A glutamate on a β-strand of the GrpE protein from Actinoalloteichus offers its acidic side chain to a nanobody's CDR2 loop. Nearby lie a small hydrophobic patch and a stretch of backbone left accessible by consecutive glycines.

The target sequence: MNCEKEPVNAVFEGTSAGFEPSNHVVGSHADPPAAETAAGAAMDAVLLEQALRERRELIRLCLYALDRARSAGVAERLEEGLASVGVAASRPDGQPFDPTHHEAGGVVTAPQPELAGTVAETEVVGFADRGTALRPPVVIVYSKAADR

The starting nanobody: QVQLVESGGGLVQAGGSLRLSCAVSGRTFSIRFTGWFRQAPGKEREFVAGISRRGKIKYVADSAKGRFTISRDNAKNSVYLQMDSLKPEDTALYYCAAIDRRGKYDSTNPSDYDYWGQGTQVTVSS

Modelled complex:
Amino acid sequence: MNCEKEPVNAVFEGTSAGFEPSNHVVGSHADPPAAETAAGAAMDAVLLEQALRERRELIRLCLYALDRARSAGVAERLEEGLASVGVAASRPDGQPFDPTHHEAGGVVTAPQPELAGTVAETEVVGFADRGTALRPPVVIVYSKAADR
Amino acid sequence: QVQLVESGGGLVQAGGSLRLSCAVSGRTFSIRFTGWFRQAPGKEREFVAGISRRGKIKYVADSAKGRFTISRDNAKNSVYLQMDSLKPEDTALYYCAAIDRRGKYDSTNPSDYDYWGQGTQVTVSS
Repeated sequence: MNCEKEPVNAVFEGTSAGFEPSNHVVGSHADPPAAETAAGAAMDAVLLEQALRERRELIRLCLYALDRARSAGVAERLEEGLASVGVAASRPDGQPFDPTHHEAGGVVTAPQPELAGTVAETEVVGFADRGTALRPPVVIVYSKAADR
Repeated sequence: QVQLVESGGGLVQAGGSLRLSCAVSGRTFSIRFTGWFRQAPGKEREFVAGISRRGKIKYVADSAKGRFTISRDNAKNSVYLQMDSLKPEDTALYYCAAIDRRGKYDSTNPSDYDYWGQGTQVTVSS
């Protein structure tokens, strides 16, 4: 199931020759010396960490814009884009309130007793990045009627 | 800061209809609930109807059930109260109000509302 997909022709700007240097020897020989491999790996780790930091900052900006979007279409497109890079929305409307994963922002009296303890509305959509919580959903919870 | 401006009040005959509008401006993304209250001379201000920010929660007071409908248009930052089958007892100054505080709130309690409009008069003649 491990399909290694390399961008066939996209890596180098001006991919002029349009061909990858053909090497008829499997696993191109010429492993670099151990010191150069270690230096390359160290630089790759630095660049990866920078990219991940920048990615998190961009995600924060997308969430800011999504929270303020007045158009359902704009909000939908932001949510779709976030999902495509592993940032998944959580909108637990109608589900039992779970204080370990939901933040209660408000409480309203349930119109029917069986709704007590469930999420009436998600005010702020929650998000997780590849399973790591970025923020819980902020919800309004149904409560019992206040008689007794 | 949030500002609320009501419109659509007026004089109408019993059995008639009016549609009140509440235009919300300022930092509207913080508003959690918007309600309509009314106050007749010599009476306490009373809850009429309210709607949550996403519109999934709607309340209408018993005195208005079946006659009044609340709705919202988020693209216009407006909340509407459609009042049908109006009665002389509906004569009052109608206020739009909004909640932006976190935590528990009672949507029918005027003390829990953070912002208020100046009101629009509705007069229903017999």

Residues are numbered sequentially along each chain, without an antibody scheme. All structures and outcomes here come from computed predictions, not from measurement.

Initially, binder residues Ser52 through Lys56 gather around that glutamate, Glu121, and hydrogen-bond to it, largely through their backbone. Binder Ile57 covers the patch formed by target Val108, Ala120 and Ile140, while CDR3 runs alongside target Gly105 to Val108. Every change is made in the binder, and each mutant is compared with the working design, the best so far.

The first mutant, p.Thr108Asn in CDR3, ranks about the same as the start. Neither threonine nor asparagine keeps a steady hold on the target in this pose, and the change is set aside.

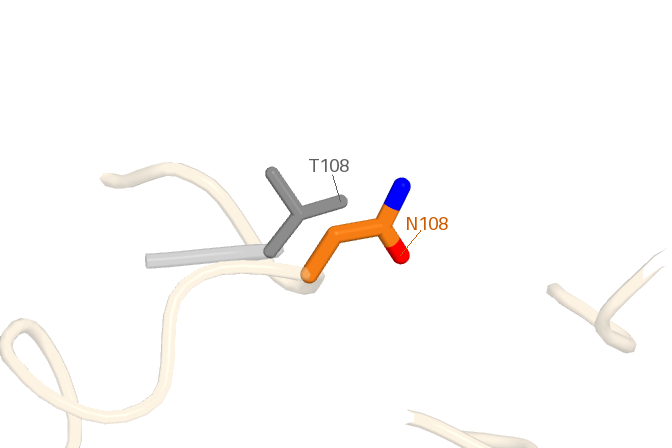
The site of p.Thr108Asn, with the old side chain gray and the new one orange; target residues, blue in other close-ups, are too distant to be drawn. Only one of the repeated predictions is pictured each time, with dashes for its possible hydrogen bonds; the description keeps to bonds found in a majority of the models.

Combining p.Arg32Lys in CDR1 with p.Arg102Glu in CDR3 reduces predicted binding. In the working design, Arg32 forms a salt bridge with target Glu123 and hydrogen-bonds to the backbone of target Gly105, while Arg102 pairs with target Glu103. The mutant cannot be placed reliably. Lysine's shorter reach and repulsion between glutamates are both plausible causes.

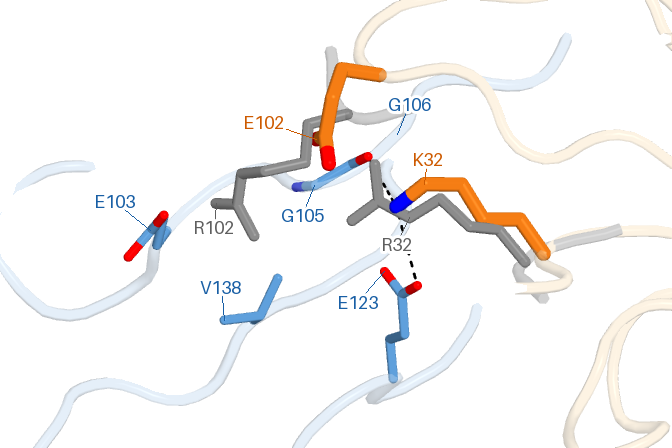
Changes p.Arg32Lys and p.Arg102Glu beside target Glu103, Gly105 and Glu123.

With p.Ser52Arg in CDR2 and p.Tyr105Ile in CDR3, the nanobody ranks far worse. Ser52 ordinarily hydrogen-bonds to target Glu121, and Tyr105 lies against target Gly106 and Val108. No dependable pose emerges for their replacements. Arginine may be too large despite its complementary charge, or isoleucine may substitute poorly for a flat ring.

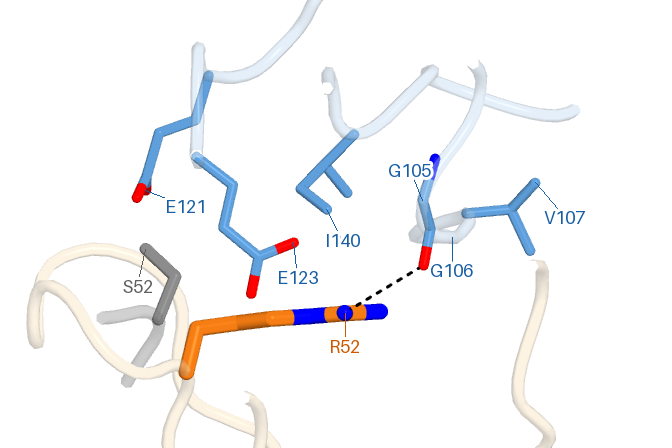
The p.Ser52Arg change with target Gly106, Glu121, Glu123 and Ile140.

The pair p.Ile57Asp and p.Tyr105Ser is predicted to bind far worse. Aspartate would put a negative charge on the target's hydrophobic patch, next to Glu121, and serine removes the ring that rests on target Val108. Either could be costly, but the modelled complex is too uncertain to show new contacts.

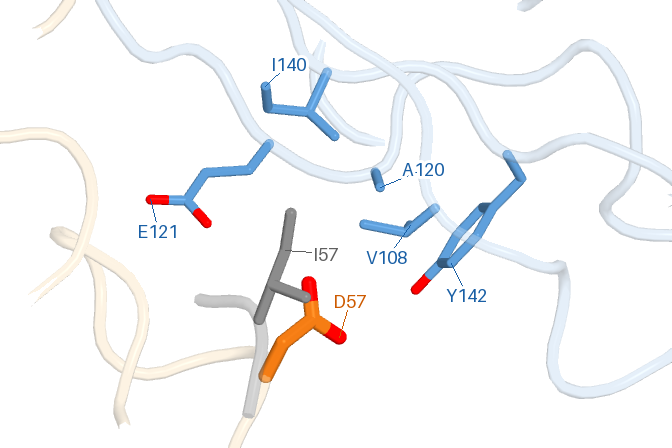
The p.Ile57Asp change among target Val108, Ala120, Glu121 and Ile140.

On its own, p.Gly103Phe in CDR3 improves predicted binding. The glycine makes a backbone hydrogen bond with target Gly105; the phenylalanine instead bonds to the backbone of target Val107 and lies across Gly105, Gly106 and Val107. Glycines leave room for close approach, which probably suits the larger residue. Elsewhere, binder Tyr59 reaches target Pro111, while binder Lys56 loses its salt bridge to target Asp93. This mutant becomes the working design.

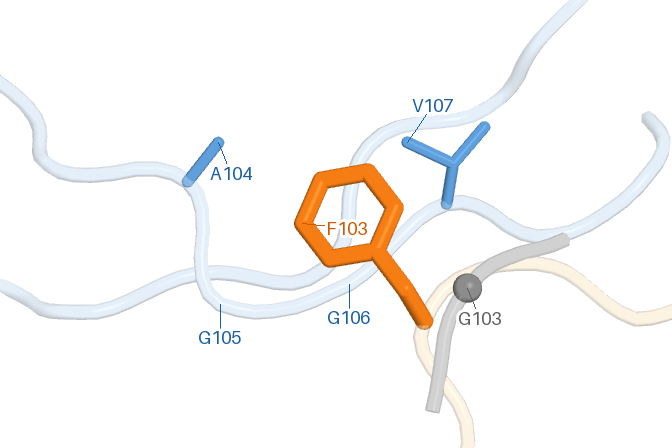
The p.Gly103Phe change along target Ala104 to Val107, with the old binder laid onto the new pose.

Introducing p.Arg54Ser and p.Gly55Asp into CDR2 sharply reduces predicted binding. Both original residues hydrogen-bond through their backbone to target Glu121, and Arg54 also engages target Glu123. The mutant yields no trustworthy pose. Removing a positive charge and adding a negative one beside these acids is probably unfavorable, and the loop may also need glycine's flexibility.

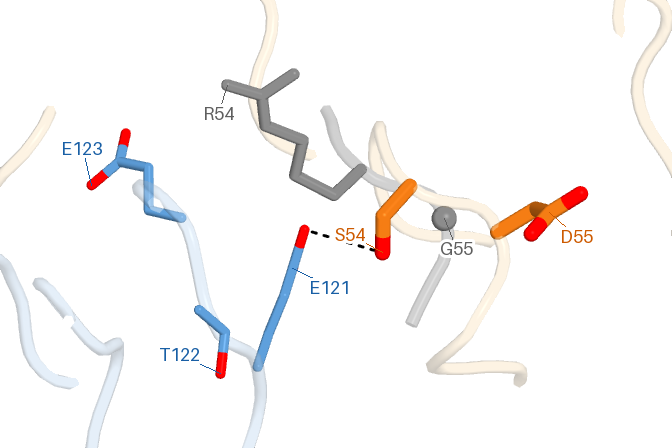
Changes p.Arg54Ser and p.Gly55Asp beside target Glu121, Thr122 and Glu123.

The mutant carrying p.Lys58Leu in CDR2 and p.Thr108Asn in CDR3 ranks better. Neither old residue has a steady target partner, nor does the new leucine. The pose shifts, however, and Asn108 hydrogen-bonds to target Thr109 and Arg148. Binder Phe33 meets target Val108, and binder Lys56 regains target Asp93. Because the asparagine alone is neutral in the starting design, the gain may come from the leucine or from the new combination. Both changes are carried forward.

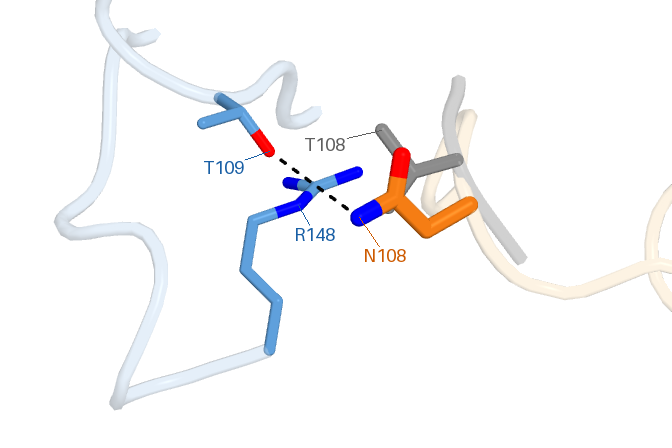
The p.Thr108Asn change with target Thr109 and Arg148, the old binder superimposed on the new pose.

Predicted binding is greatly reduced by p.Ile57Phe in CDR2 together with p.Ser107Thr in CDR3. Ile57 fits against the hydrophobic patch, while Ser107 pairs with the backbone of target Val107, touches Val108 and hydrogen-bonds to Arg148. Both replacements keep the general chemistry but add bulk, so crowding is a reasonable inference, although there is no reliable structure to confirm it.

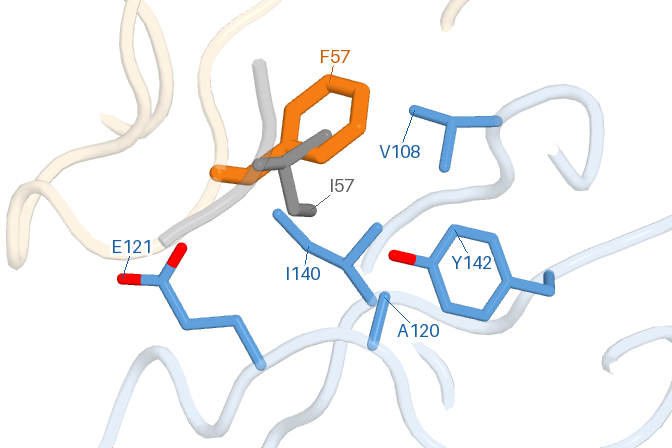
The p.Ile57Phe change among target Val108, Ala120, Ile140 and Tyr142.

The neighboring CDR3 changes p.Lys104Val and p.Tyr105Thr rank worse. In the working design, Lys104 rests on target Ala104 and Gly105, and Tyr105 pairs with the backbone of target Gly105 and Val107 while covering Gly106. In the shifted mutant, Val104 takes over those hydrogen bonds, Thr105 only grazes the target, and binder Ser107 loses its backbone pairing. The loop appears to slip out of register.

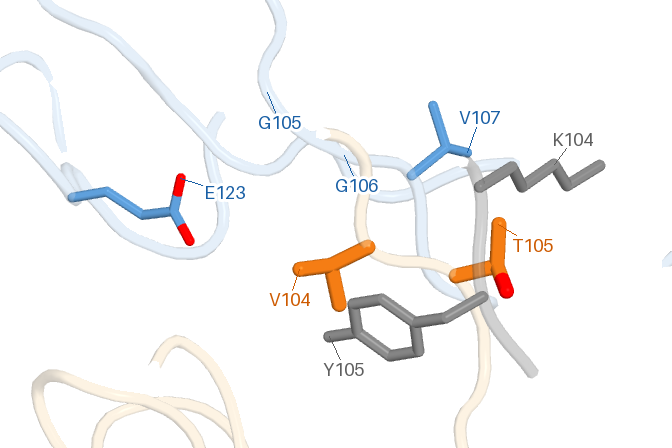
Changes p.Lys104Val and p.Tyr105Thr near target Gly105 to Val107, with the old binder laid onto the new pose.

Pairing p.Arg54Ser with the reversion p.Phe103Gly leaves predicted binding essentially unchanged. Ser54 hydrogen-bonds to target Glu121 where arginine leaned against it, perhaps offsetting binder Lys56's lost bonds to target Asp93 and Glu121. Position 103 now hardly reaches target Gly105 with either residue. Neither change is kept, but the tolerance of serine casts suspicion on Asp55 in the earlier pair, albeit in a different pose.

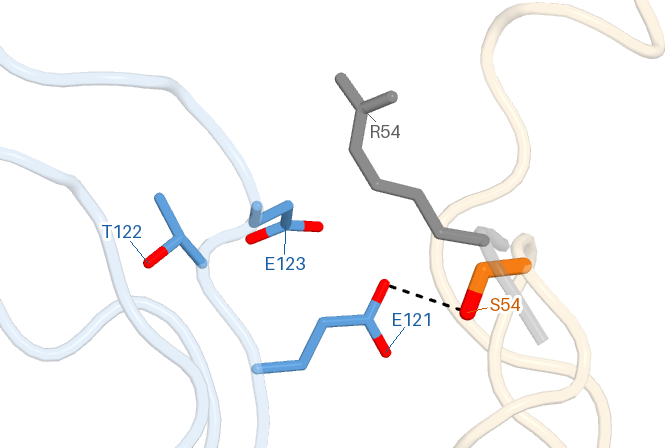
The p.Arg54Ser change beside target Glu121, Thr122 and Glu123.

A mutant with p.Tyr59Trp in CDR2 and p.Ser107Asn in CDR3 ranks far worse. As the pose shifts, tryptophan lies on target Ala110 and Pro111 instead of tyrosine's partner, Thr109. Asn107 loses serine's hydrogen bonds and only brushes target Val108, from which binder Phe33 and Ile57 also withdraw. A larger residue at binder position 107 again accompanies a loss, though tryptophan may share the blame.

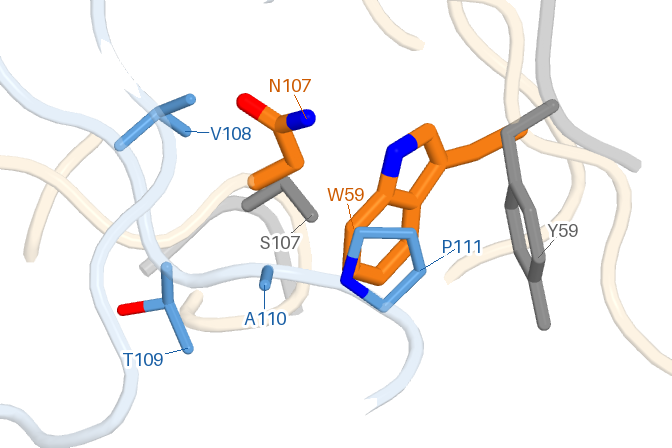
Changes p.Tyr59Trp and p.Ser107Asn along target Val108 to Pro111, the old binder superimposed on the new pose.

The single change p.Lys104Phe greatly reduces predicted binding. Where lysine rests on target Ala104 and Gly105, phenylalanine contacts Gly105, Gly106 and Ile140 and bonds to the Gly105 backbone. The pose moves, and binder Tyr105 loses its own bond to Gly105 and its contact with Gly106. The new ring seems to find hydrophobic surface at the cost of displacing its neighbor.

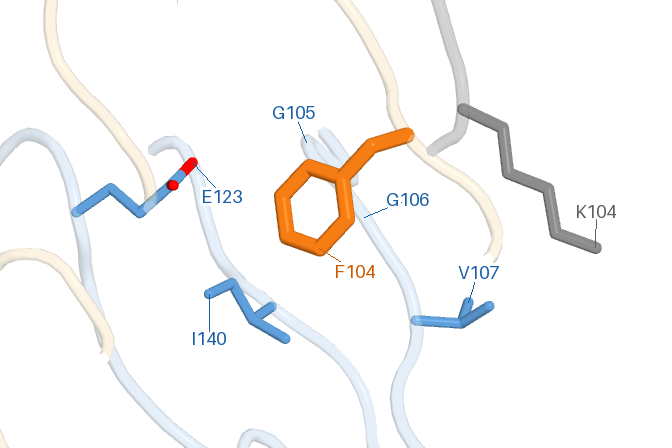
The p.Lys104Phe change near target Gly105, Gly106 and Ile140, with the old binder laid onto the new pose.

Together, p.Lys56Arg and p.Lys104Leu give a nanobody predicted to bind far worse. Arg56 preserves lysine's salt bridge to target Asp93 and backbone hydrogen bond to target Glu121. Leu104 abandons target Ala104 and Gly105 and makes only glancing contact with Val107. This points toward binder position 104, without excluding an effect of the arginine.

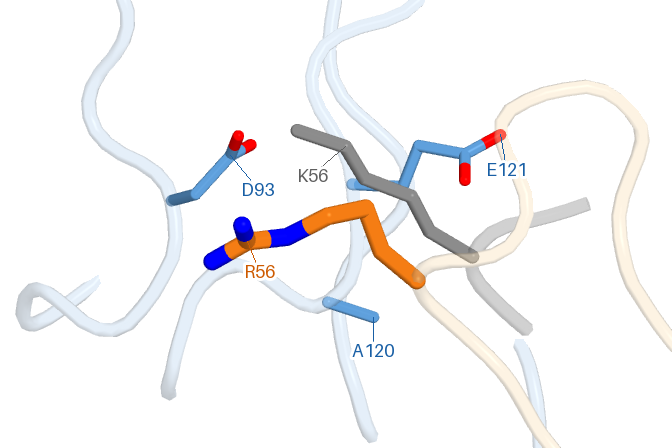
The p.Lys56Arg change with target Asp93, Ala120 and Glu121.

With p.Arg54Lys and p.Ser107Ala, predicted binding is improved. Lys54 stays against target Glu121 and adds a hydrogen bond to the backbone of target Thr122. Ala107 gives up serine's side-chain hydrogen bonds but keeps the backbone pairing with target Val107 and the contact with Val108, a setting that plausibly suits a methyl group. Binder Leu58 now settles onto target Val108 and Ala120, and binder Lys56 trades its bonds to target Asp93 and Glu121 for one to the Ala120 backbone. The credit cannot be divided, and both changes enter the working design.

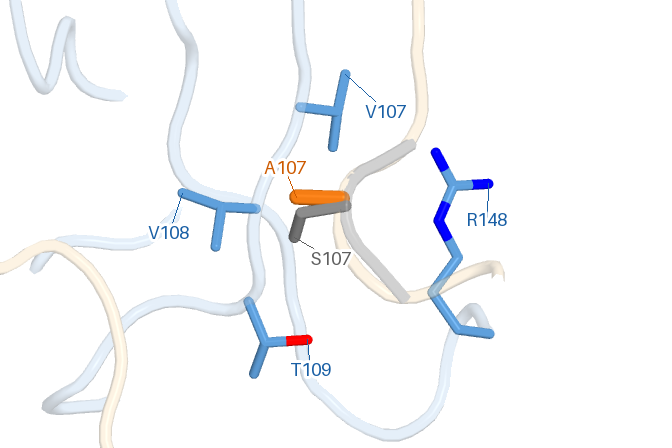
The p.Ser107Ala change beside target Val107, Val108, Thr109 and Arg148.

The reversion p.Lys54Arg, combined with p.Lys104Phe, ranks far worse. Arg54 still touches target Glu121 but lacks the bond to Thr122. Phe104 leaves target Ala104 for Gly106 and Ile140 and pairs with the backbone of Gly105 and Val107, while the shifted pose takes binder Leu58 off target Val108 and Ala120. Given its earlier effect alone, phenylalanine is the likelier main cause.

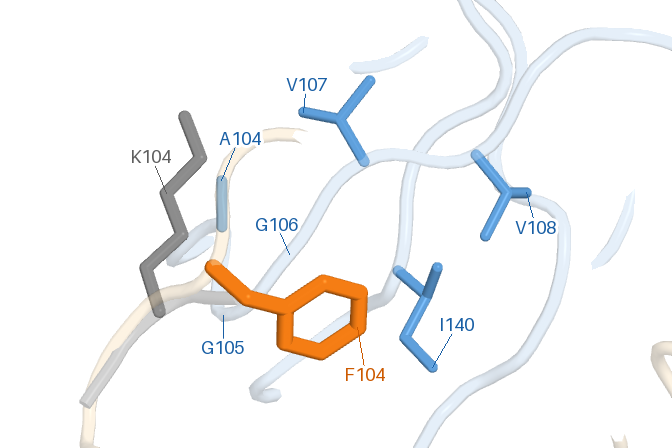
The p.Lys104Phe change with target Ala104 to Val108 and Ile140.

Made alone, p.Phe103Gly leaves the ranking about the same. Either residue merely skims target Gly105, which suggests that the ring's early advantage belongs to a pose the nanobody has since left. The working design retains Phe103.

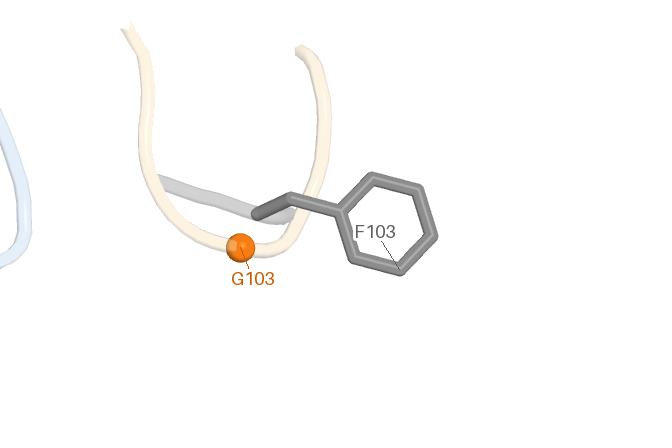
The site of p.Phe103Gly, with no target residue near enough to be drawn.

The best design overall carries p.Arg54Lys, p.Lys58Leu, p.Gly103Phe, p.Ser107Ala and p.Thr108Asn. It ranks far better than the start, and its interface is predicted with confidence.

Its sequence: QVQLVESGGGLVQAGGSLRLSCAVSGRTFSIRFTGWFRQAPGKEREFVAGISRKGKILYVADSAKGRFTISRDNAKNSVYLQMDSLKPEDTALYYCAAIDRRFKYDANNPSDYDYWGQGTQVTVSS

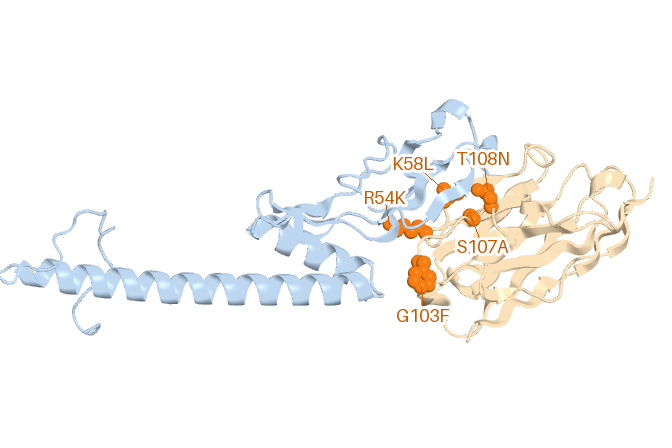
The whole final complex, with the target pale blue, the binder pale orange and the side chains that differ from the start as orange spheres.

Against this target, the predictions favor a CDR3 that pairs backbone to backbone with target Gly105 and Val107, here through binder Tyr105 and Ala107. They favor keeping the tyrosine and a small residue at binder position 107, although both are tested only in paired changes. Lysine is preferred at binder position 104, where every mutant with a hydrophobic replacement ranks worse. Binder Asn108 supplies a polar partner for target Thr109, whereas binder position 103 ultimately accepts either glycine or phenylalanine.

On the hydrophobic patch, the favored model places binder Leu58 against target Val108, Ala120 and Ile140, with binder Tyr59 and framework Phe47 also meeting Val108. Around the acids, it uses small hydrogen-bond donors and positive side chains: binder Ser52 and Lys54 at target Glu121, and binder Arg32 at target Glu123. The predictions argue against negative charges facing the target's glutamates, extra bulk at binder positions 52, 57, 59 and 107, and new contacts that push CDR3 out of register.